Target, a bacterial carrier domain-containing protein: MKDSINGVTDLLFVRREPVQFMGNTAEQNMQRIVAYVQGASMIDPSQEIPLDRSLLEAGVFDSFGIVELITYIETEFDLAIPEEDLTREKMGSIRKMADYVSQKKAA

Starting design, a 76-residue minibinder: DTEELRARMRRLEKAMKILLFLFQEIMAGGDPDPDIVREIERMFREYAEEYRRAKRLLEENPDGEGRRERRRARRQ

The two are predicted to dock like this:
């Protein structure tokens, strides 16, 4: 029973390439933001990253980390977030950020 | 070269706006940690200084010396 594992592994590697279009649902956008936060934070990888709390308040990032996160969102999703959208209601949690991105890309 | 300076200035301006948002959030929460407040203020000042430095570099293209020549000519 040879090479069956290779076929599955090859398929998984192909699916790991970034989704570069149309995948702008709030769930997909949230998963991309979570992956960034997991890679950029110093918290234990086994700990859950809160989706509905402020990352600053939860201690996941300091102020510099939040600046980098919002900058990442602009670059990753090709958005320019205006100053009036830098609010708790729009940027106060990962879920709010993902919802914001999804609304801007649908518009 | 000039495109790099403009891109850096845009990133610095965005970072400063984000720091203002964080400052507002920290202050709205009540009892802000003074160390965090000082760090945000320090970061803002550092970014503002870097922004001014980048702006000066953009202004130093071939016509950047007209002011100095005018001042020296006035002294004669």
């Amino acid at each position: 029973m040879k090479d069956s594992i290779n076929g599955v592994t090859d398929l998984l590697f192909v699916r790991r390439e970034p989704v570069q279009f149309m995948g702008n649902t709030a769930e997909q956008n949230m998963q991309r933001i979570v992956a960034y936060v997991q890679g950029a934070s110093m918290i234990d990888p086994s700990q859950e990253i809160p989706l509905d709390r402020s990352l600053l308040e939860a201690g996941v990032f300091d102020s510099f980390g939040i600046v980098e996160l919002i900058t990442y969102i602009e670059t990753e999703f090709d958005l320019a977030i205006p100053e009036e959208d830098l609010t708790r209601e729009k940027m106060g949690s990962i879920r709010k950020m993902a919802d914001y991105v999804s609304q801007k890309k649908a518009a | 070269d000039t495109e790099e300076l403009r891109a850096r200035m845009r990133r610095l301006e965005k970072a400063m706006k984000i720091l203002l948002f964080l400052f507002q959030e920290i202050m709205a929460g009540g009892d802000p940690d003074p160390d965090i407040v000082r760090e945000i203020e320090r970061m803002f000042r550092e970014y503002a200084e870097e922004y001014r430095r980048a702006k000066r570099l953009l202004e130093e293209n071939p016509d950047g010396e007209g002011r100095r020549e005018r001042r020296r000519a006035r002294r004669q």

The site is mostly helical. It combines the target's hydrophobic L56, F64, I66, V67, I70, L86 and M91 with polar S63 and T87 and charged E57, D62, E74, E83 and R88. In the starting design, the binder's first helix lays I18, L19, F21 and L22 across the largely nonpolar part, while its K14, K17 and E25 meet the target's E74, E83 and R88, respectively. From the second helix, M43 rests on the target's F64.

Nothing here has been measured: the structures and all effects on binding are computed. Each variant carries one substitution and is compared with the template, the best design up to that point.

A15→L comes out behind in the prediction. The alanine, on the first helix, only grazes the target's V67, and with leucine the model finds no reliable placement for the binder. There may be too little room for a larger side chain.

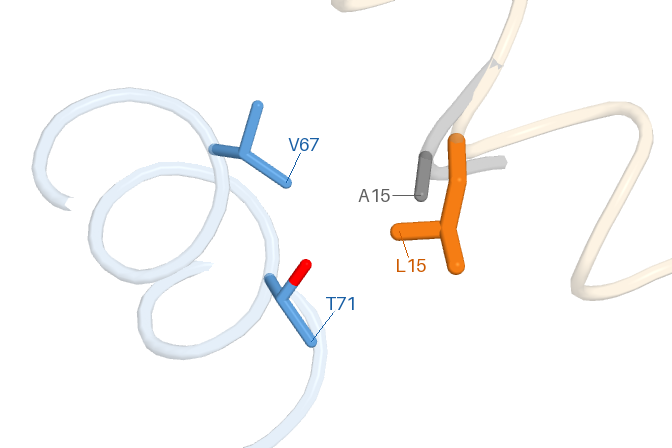
A15→L near the target's V67 and T71, with the old side chain in gray, the new one in orange and target residues in blue. Here and below, any dashes link polar atoms that lie close in one sampled model; the text follows the consensus of the predictions, so the two can differ.

With E39→D, the modelled interaction gets much stronger. The glutamate, on the second helix, has no lasting contact with the target, whereas aspartate hydrogen-bonds to both the side chain and the backbone of the target's S63. The binder's L22 and I36 also gain contact with the target's L56, and I26 with E57. The shorter side chain seems to put its carboxylate where S63 can use it, outweighing the nearby negative charge of the target's D62. This variant becomes the template.

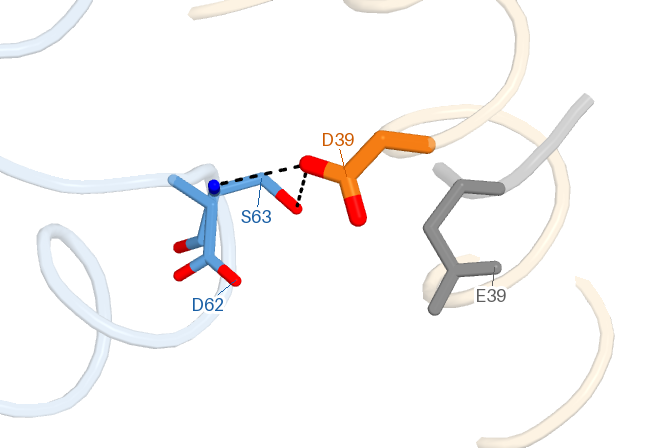
E39→D beside the target's D62 and S63.

Predicted affinity falls with E13→R. Neither side chain at this first-helix position touches the target consistently, so the contacts do not explain the cost of reversing the charge.

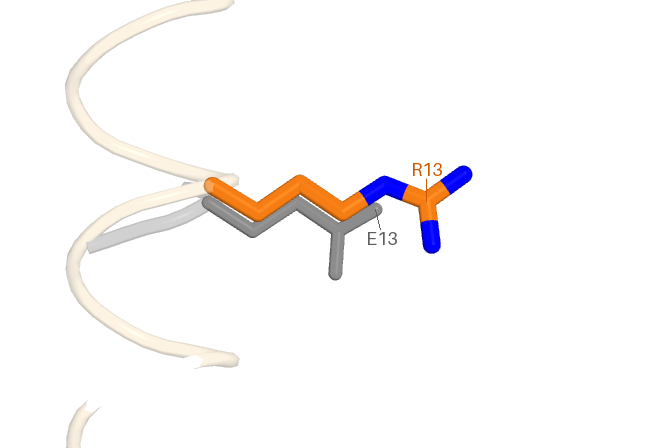
E13→R, with no target residue close enough to be drawn.

I18→W is predicted to be very harmful. In the template, this first-helix isoleucine sits against the target's V67, I70 and L86. Tryptophan leaves the complex without a dependable pose, probably because its double ring cannot fit that space.

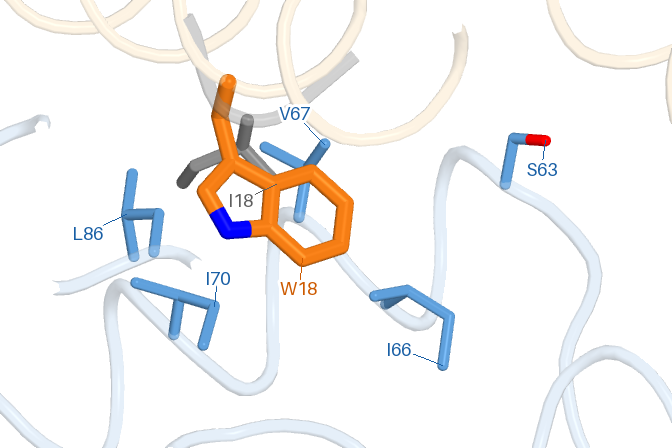
I18→W among the target's S63, I66, V67, I70 and L86.

I18→M also lands far behind in the prediction. Methionine reaches the same target residues as isoleucine, but the binder's F21 loses the target's M91 and L22 loses S63. New backbone hydrogen bonds, from the binder's E25 to R88 and D39 to S63, do not compensate. Hydrophobicity alone appears insufficient, and isoleucine's compact, branched shape may help seat its neighbors.

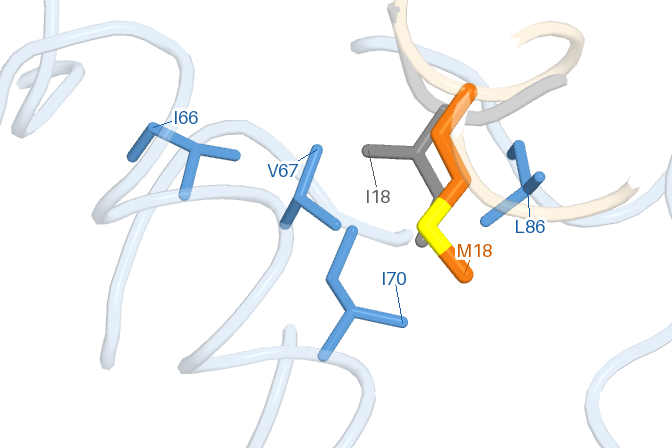
I18→M against the target's I66, V67, I70 and L86.

The modelled interaction gets weaker with I40→V. On the second helix, isoleucine brushes the target's L56 and S63, while valine brushes only S63, and the binder's I26 parts from the target's E57. Even a marginal side chain may help support the packing around it.

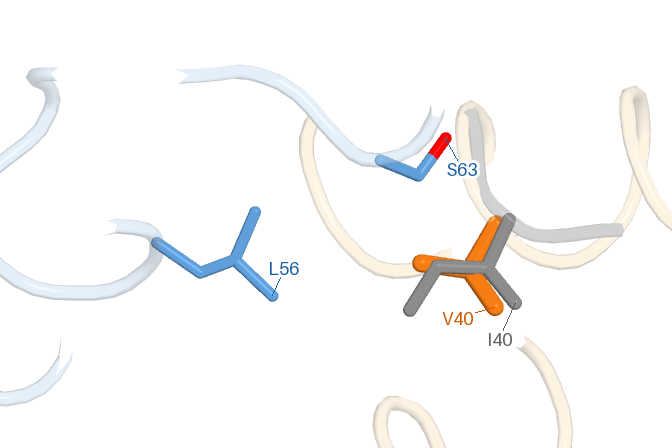
I40→V near the target's L56 and S63.

K14→Y leaves predicted affinity essentially unchanged. The first-helix lysine forms a salt bridge with the target's E74 and a hydrogen bond to the backbone of I81. Tyrosine keeps that backbone bond, hydrogen-bonds to E74 and adds packing against I70, which plausibly offsets the lost charge. The template retains lysine.

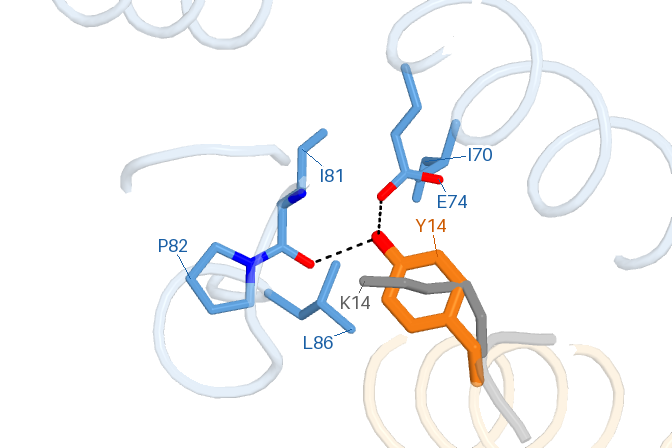
K14→Y with the target's I70, E74, I81 and L86.

F21→L makes predicted affinity fall sharply. From the first helix, phenylalanine spans the target's L86, T87 and M91. Leucine keeps L86 and T87 but falls short of M91, and a new contact between the binder's L19 and the target's S63 does not make up for it. The ring's reach and flat face likely suit this patch.

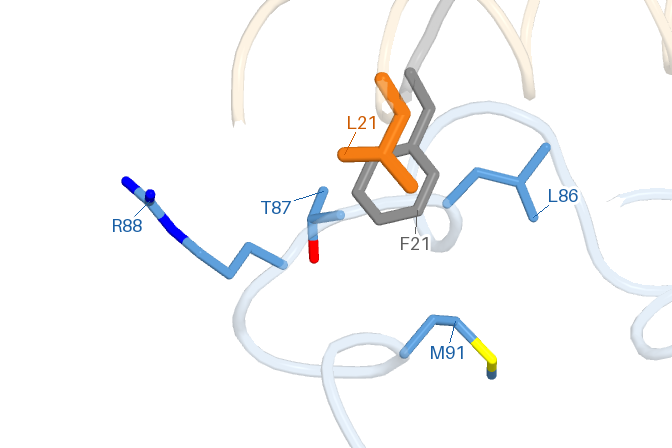
F21→L facing the target's L86, T87, R88 and M91.

D39→M is predicted to be harmful. Methionine removes the like-charge pairing with the target's D62 and packs against that residue, but gives up aspartate's hydrogen bonds to S63. The binder's M43 gains contact with S63, while L22 loses the target's L56 and I26 loses E57. As with the original glutamate, a side chain that does not bond to S63 seems to anchor this region less well.

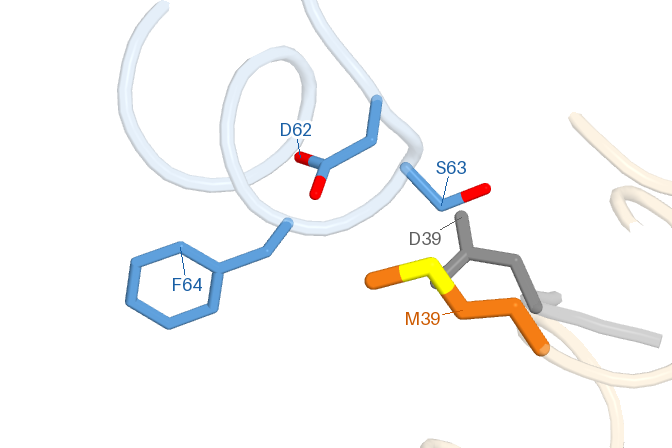
D39→M beside the target's D62, S63 and F64.

For I36→Y, the modelled interaction gets much weaker. Both side chains touch the target's L56 from the second helix, but with tyrosine the binder's L22 comes off L56 and I26 comes off E57. The bulky ring may hold this edge of the binder away from the target.

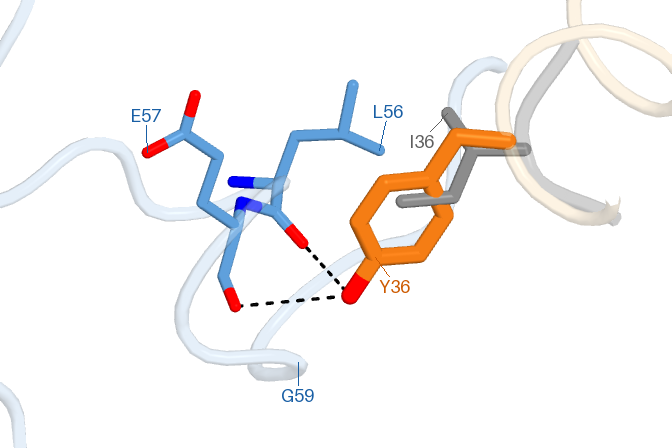
I36→Y near the target's L56, E57 and G59.

K14→R comes out behind in the prediction. Arginine preserves the salt bridge to the target's E74 and the hydrogen bond to the I81 backbone, and swaps packing on E74 for packing on I81. Lysine and tyrosine both lie against E74, so that contact may matter, though the difference is too subtle to explain the result firmly.

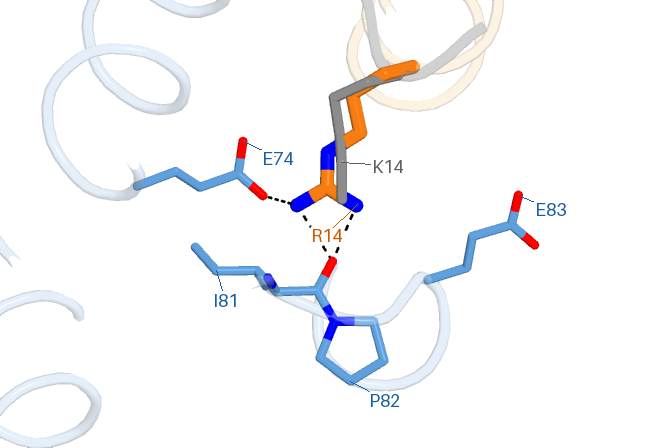
K14→R with the target's E74, I81, P82 and E83.

Predicted affinity falls steeply with I18→P. Isoleucine's packing on the target's V67, I70 and L86 gives way to an uncertain pose. Proline lacks the backbone NH that a helix needs, so it probably distorts the first helix as well as filling the space poorly.

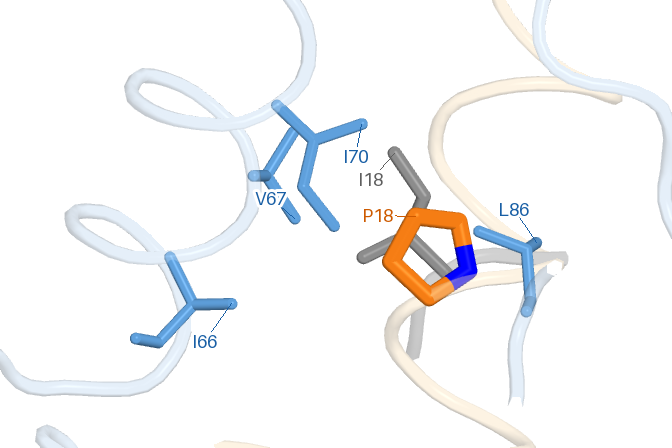
I18→P laid onto the template's pose, with the target's I66, V67, I70 and L86.

I18→Y is likewise predicted to be very harmful. The model cannot settle on a bound arrangement, as with tryptophan. A rigid ring tipped with a hydroxyl is presumably a poor match for the nonpolar space that isoleucine fills between the target's V67, I70 and L86.

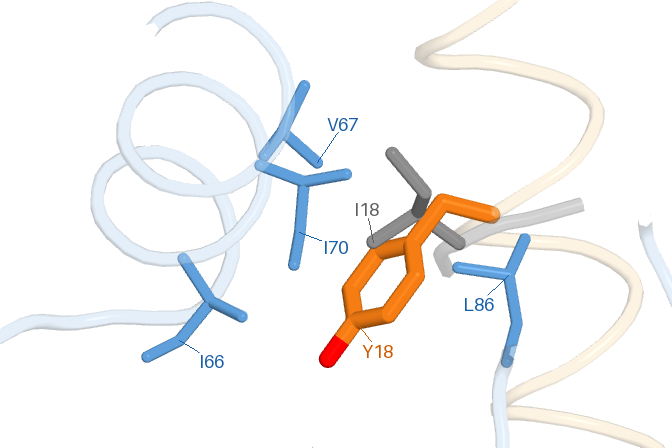
I18→Y among the target's I66, V67, I70 and L86.

With F21→T, the modelled interaction gets weaker. Threonine touches only the target's L86, leaving T87 and M91 uncovered. The binder's L22 loses the target's S63 and I26 loses E57, although the D39 backbone gains a hydrogen bond to S63. Lost coverage again seems the likely cause, but the contacts do not show why threonine costs less than leucine.

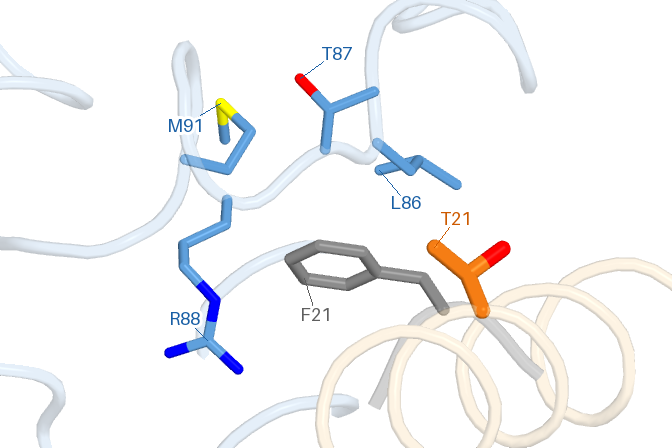
F21→T facing the target's L86, T87, R88 and M91.

M43→T comes out ahead in the prediction. Threonine keeps methionine's packing on the target's F64 and adds a hydrogen bond to S63. Around it, the binder's L19 meets S63, the D39 backbone hydrogen-bonds to S63, and Y47 reaches F64. A small side chain with both a hydroxyl and a methyl group seems to suit this boundary between polar and aromatic surface, perhaps letting the second helix settle closer. The new template carries both D39 and T43.

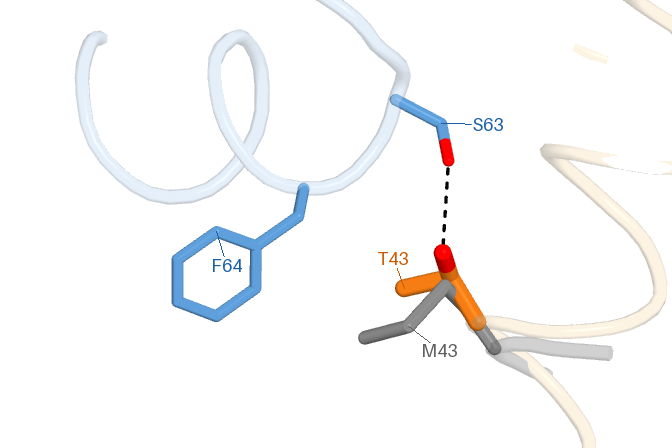
M43→T beside the target's S63 and F64.

R6→I is predicted to be harmless, though it brings no gain. The position lies early in the first helix, where neither side chain makes steady contact with the target. Arginine stays in the template.

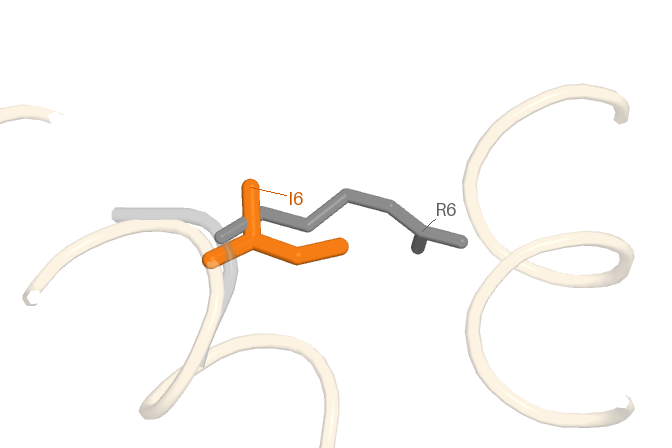
R6→I, with no target residue within drawing range.

Under F21→E, predicted affinity falls. Glutamate retains contact with the target's L86, loses T87 and M91, and puts a negative charge near the target's E83. Poorer coverage and charge repulsion probably both contribute.

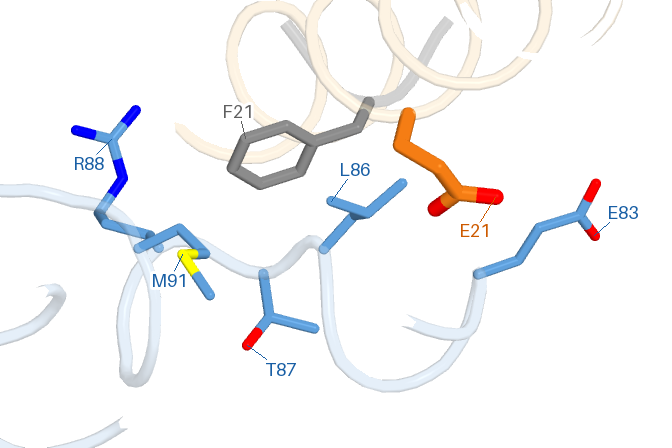
F21→E with the target's E83, L86, T87, R88 and M91.

The best design overall combines E39→D and M43→T. It comes out far ahead of the start in the prediction, and its interface is modelled with confidence.

Final design: DTEELRARMRRLEKAMKILLFLFQEIMAGGDPDPDIVRDIERTFREYAEEYRRAKRLLEENPDGEGRRERRRARRQ

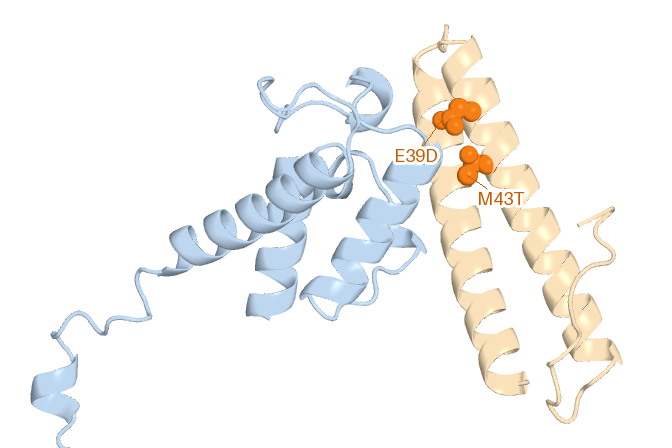
The final complex, with the target in pale blue, the binder in pale orange and the side chains that differ from the start as orange spheres.

Against this target, the predictions favor a closely fitted hydrophobic face on the binder's first helix. Isoleucine at 18 suits the target's V67, I70 and L86, and phenylalanine at 21 spans L86, T87 and M91; every replacement tried at either position is predicted to weaken binding. L19 and L22 extend that face. On the second helix, the predictions favor short polar side chains, D39 and T43, that hydrogen-bond to the target's S63, with T43 and Y47 covering F64 and isoleucines at 36 and 40 supporting the edge near L56.

At the rim, lysine or tyrosine at 14 can engage the target's E74 and the I81 backbone. The binder's K17 and E25 form salt bridges with the target's E83 and R88, though neither is varied here. The predictions argue against extra bulk at 15, 18 or 36, proline or methionine at 18, smaller or acidic residues at 21, longer side chains at 39, valine at 40, and arginine at 13 or 14.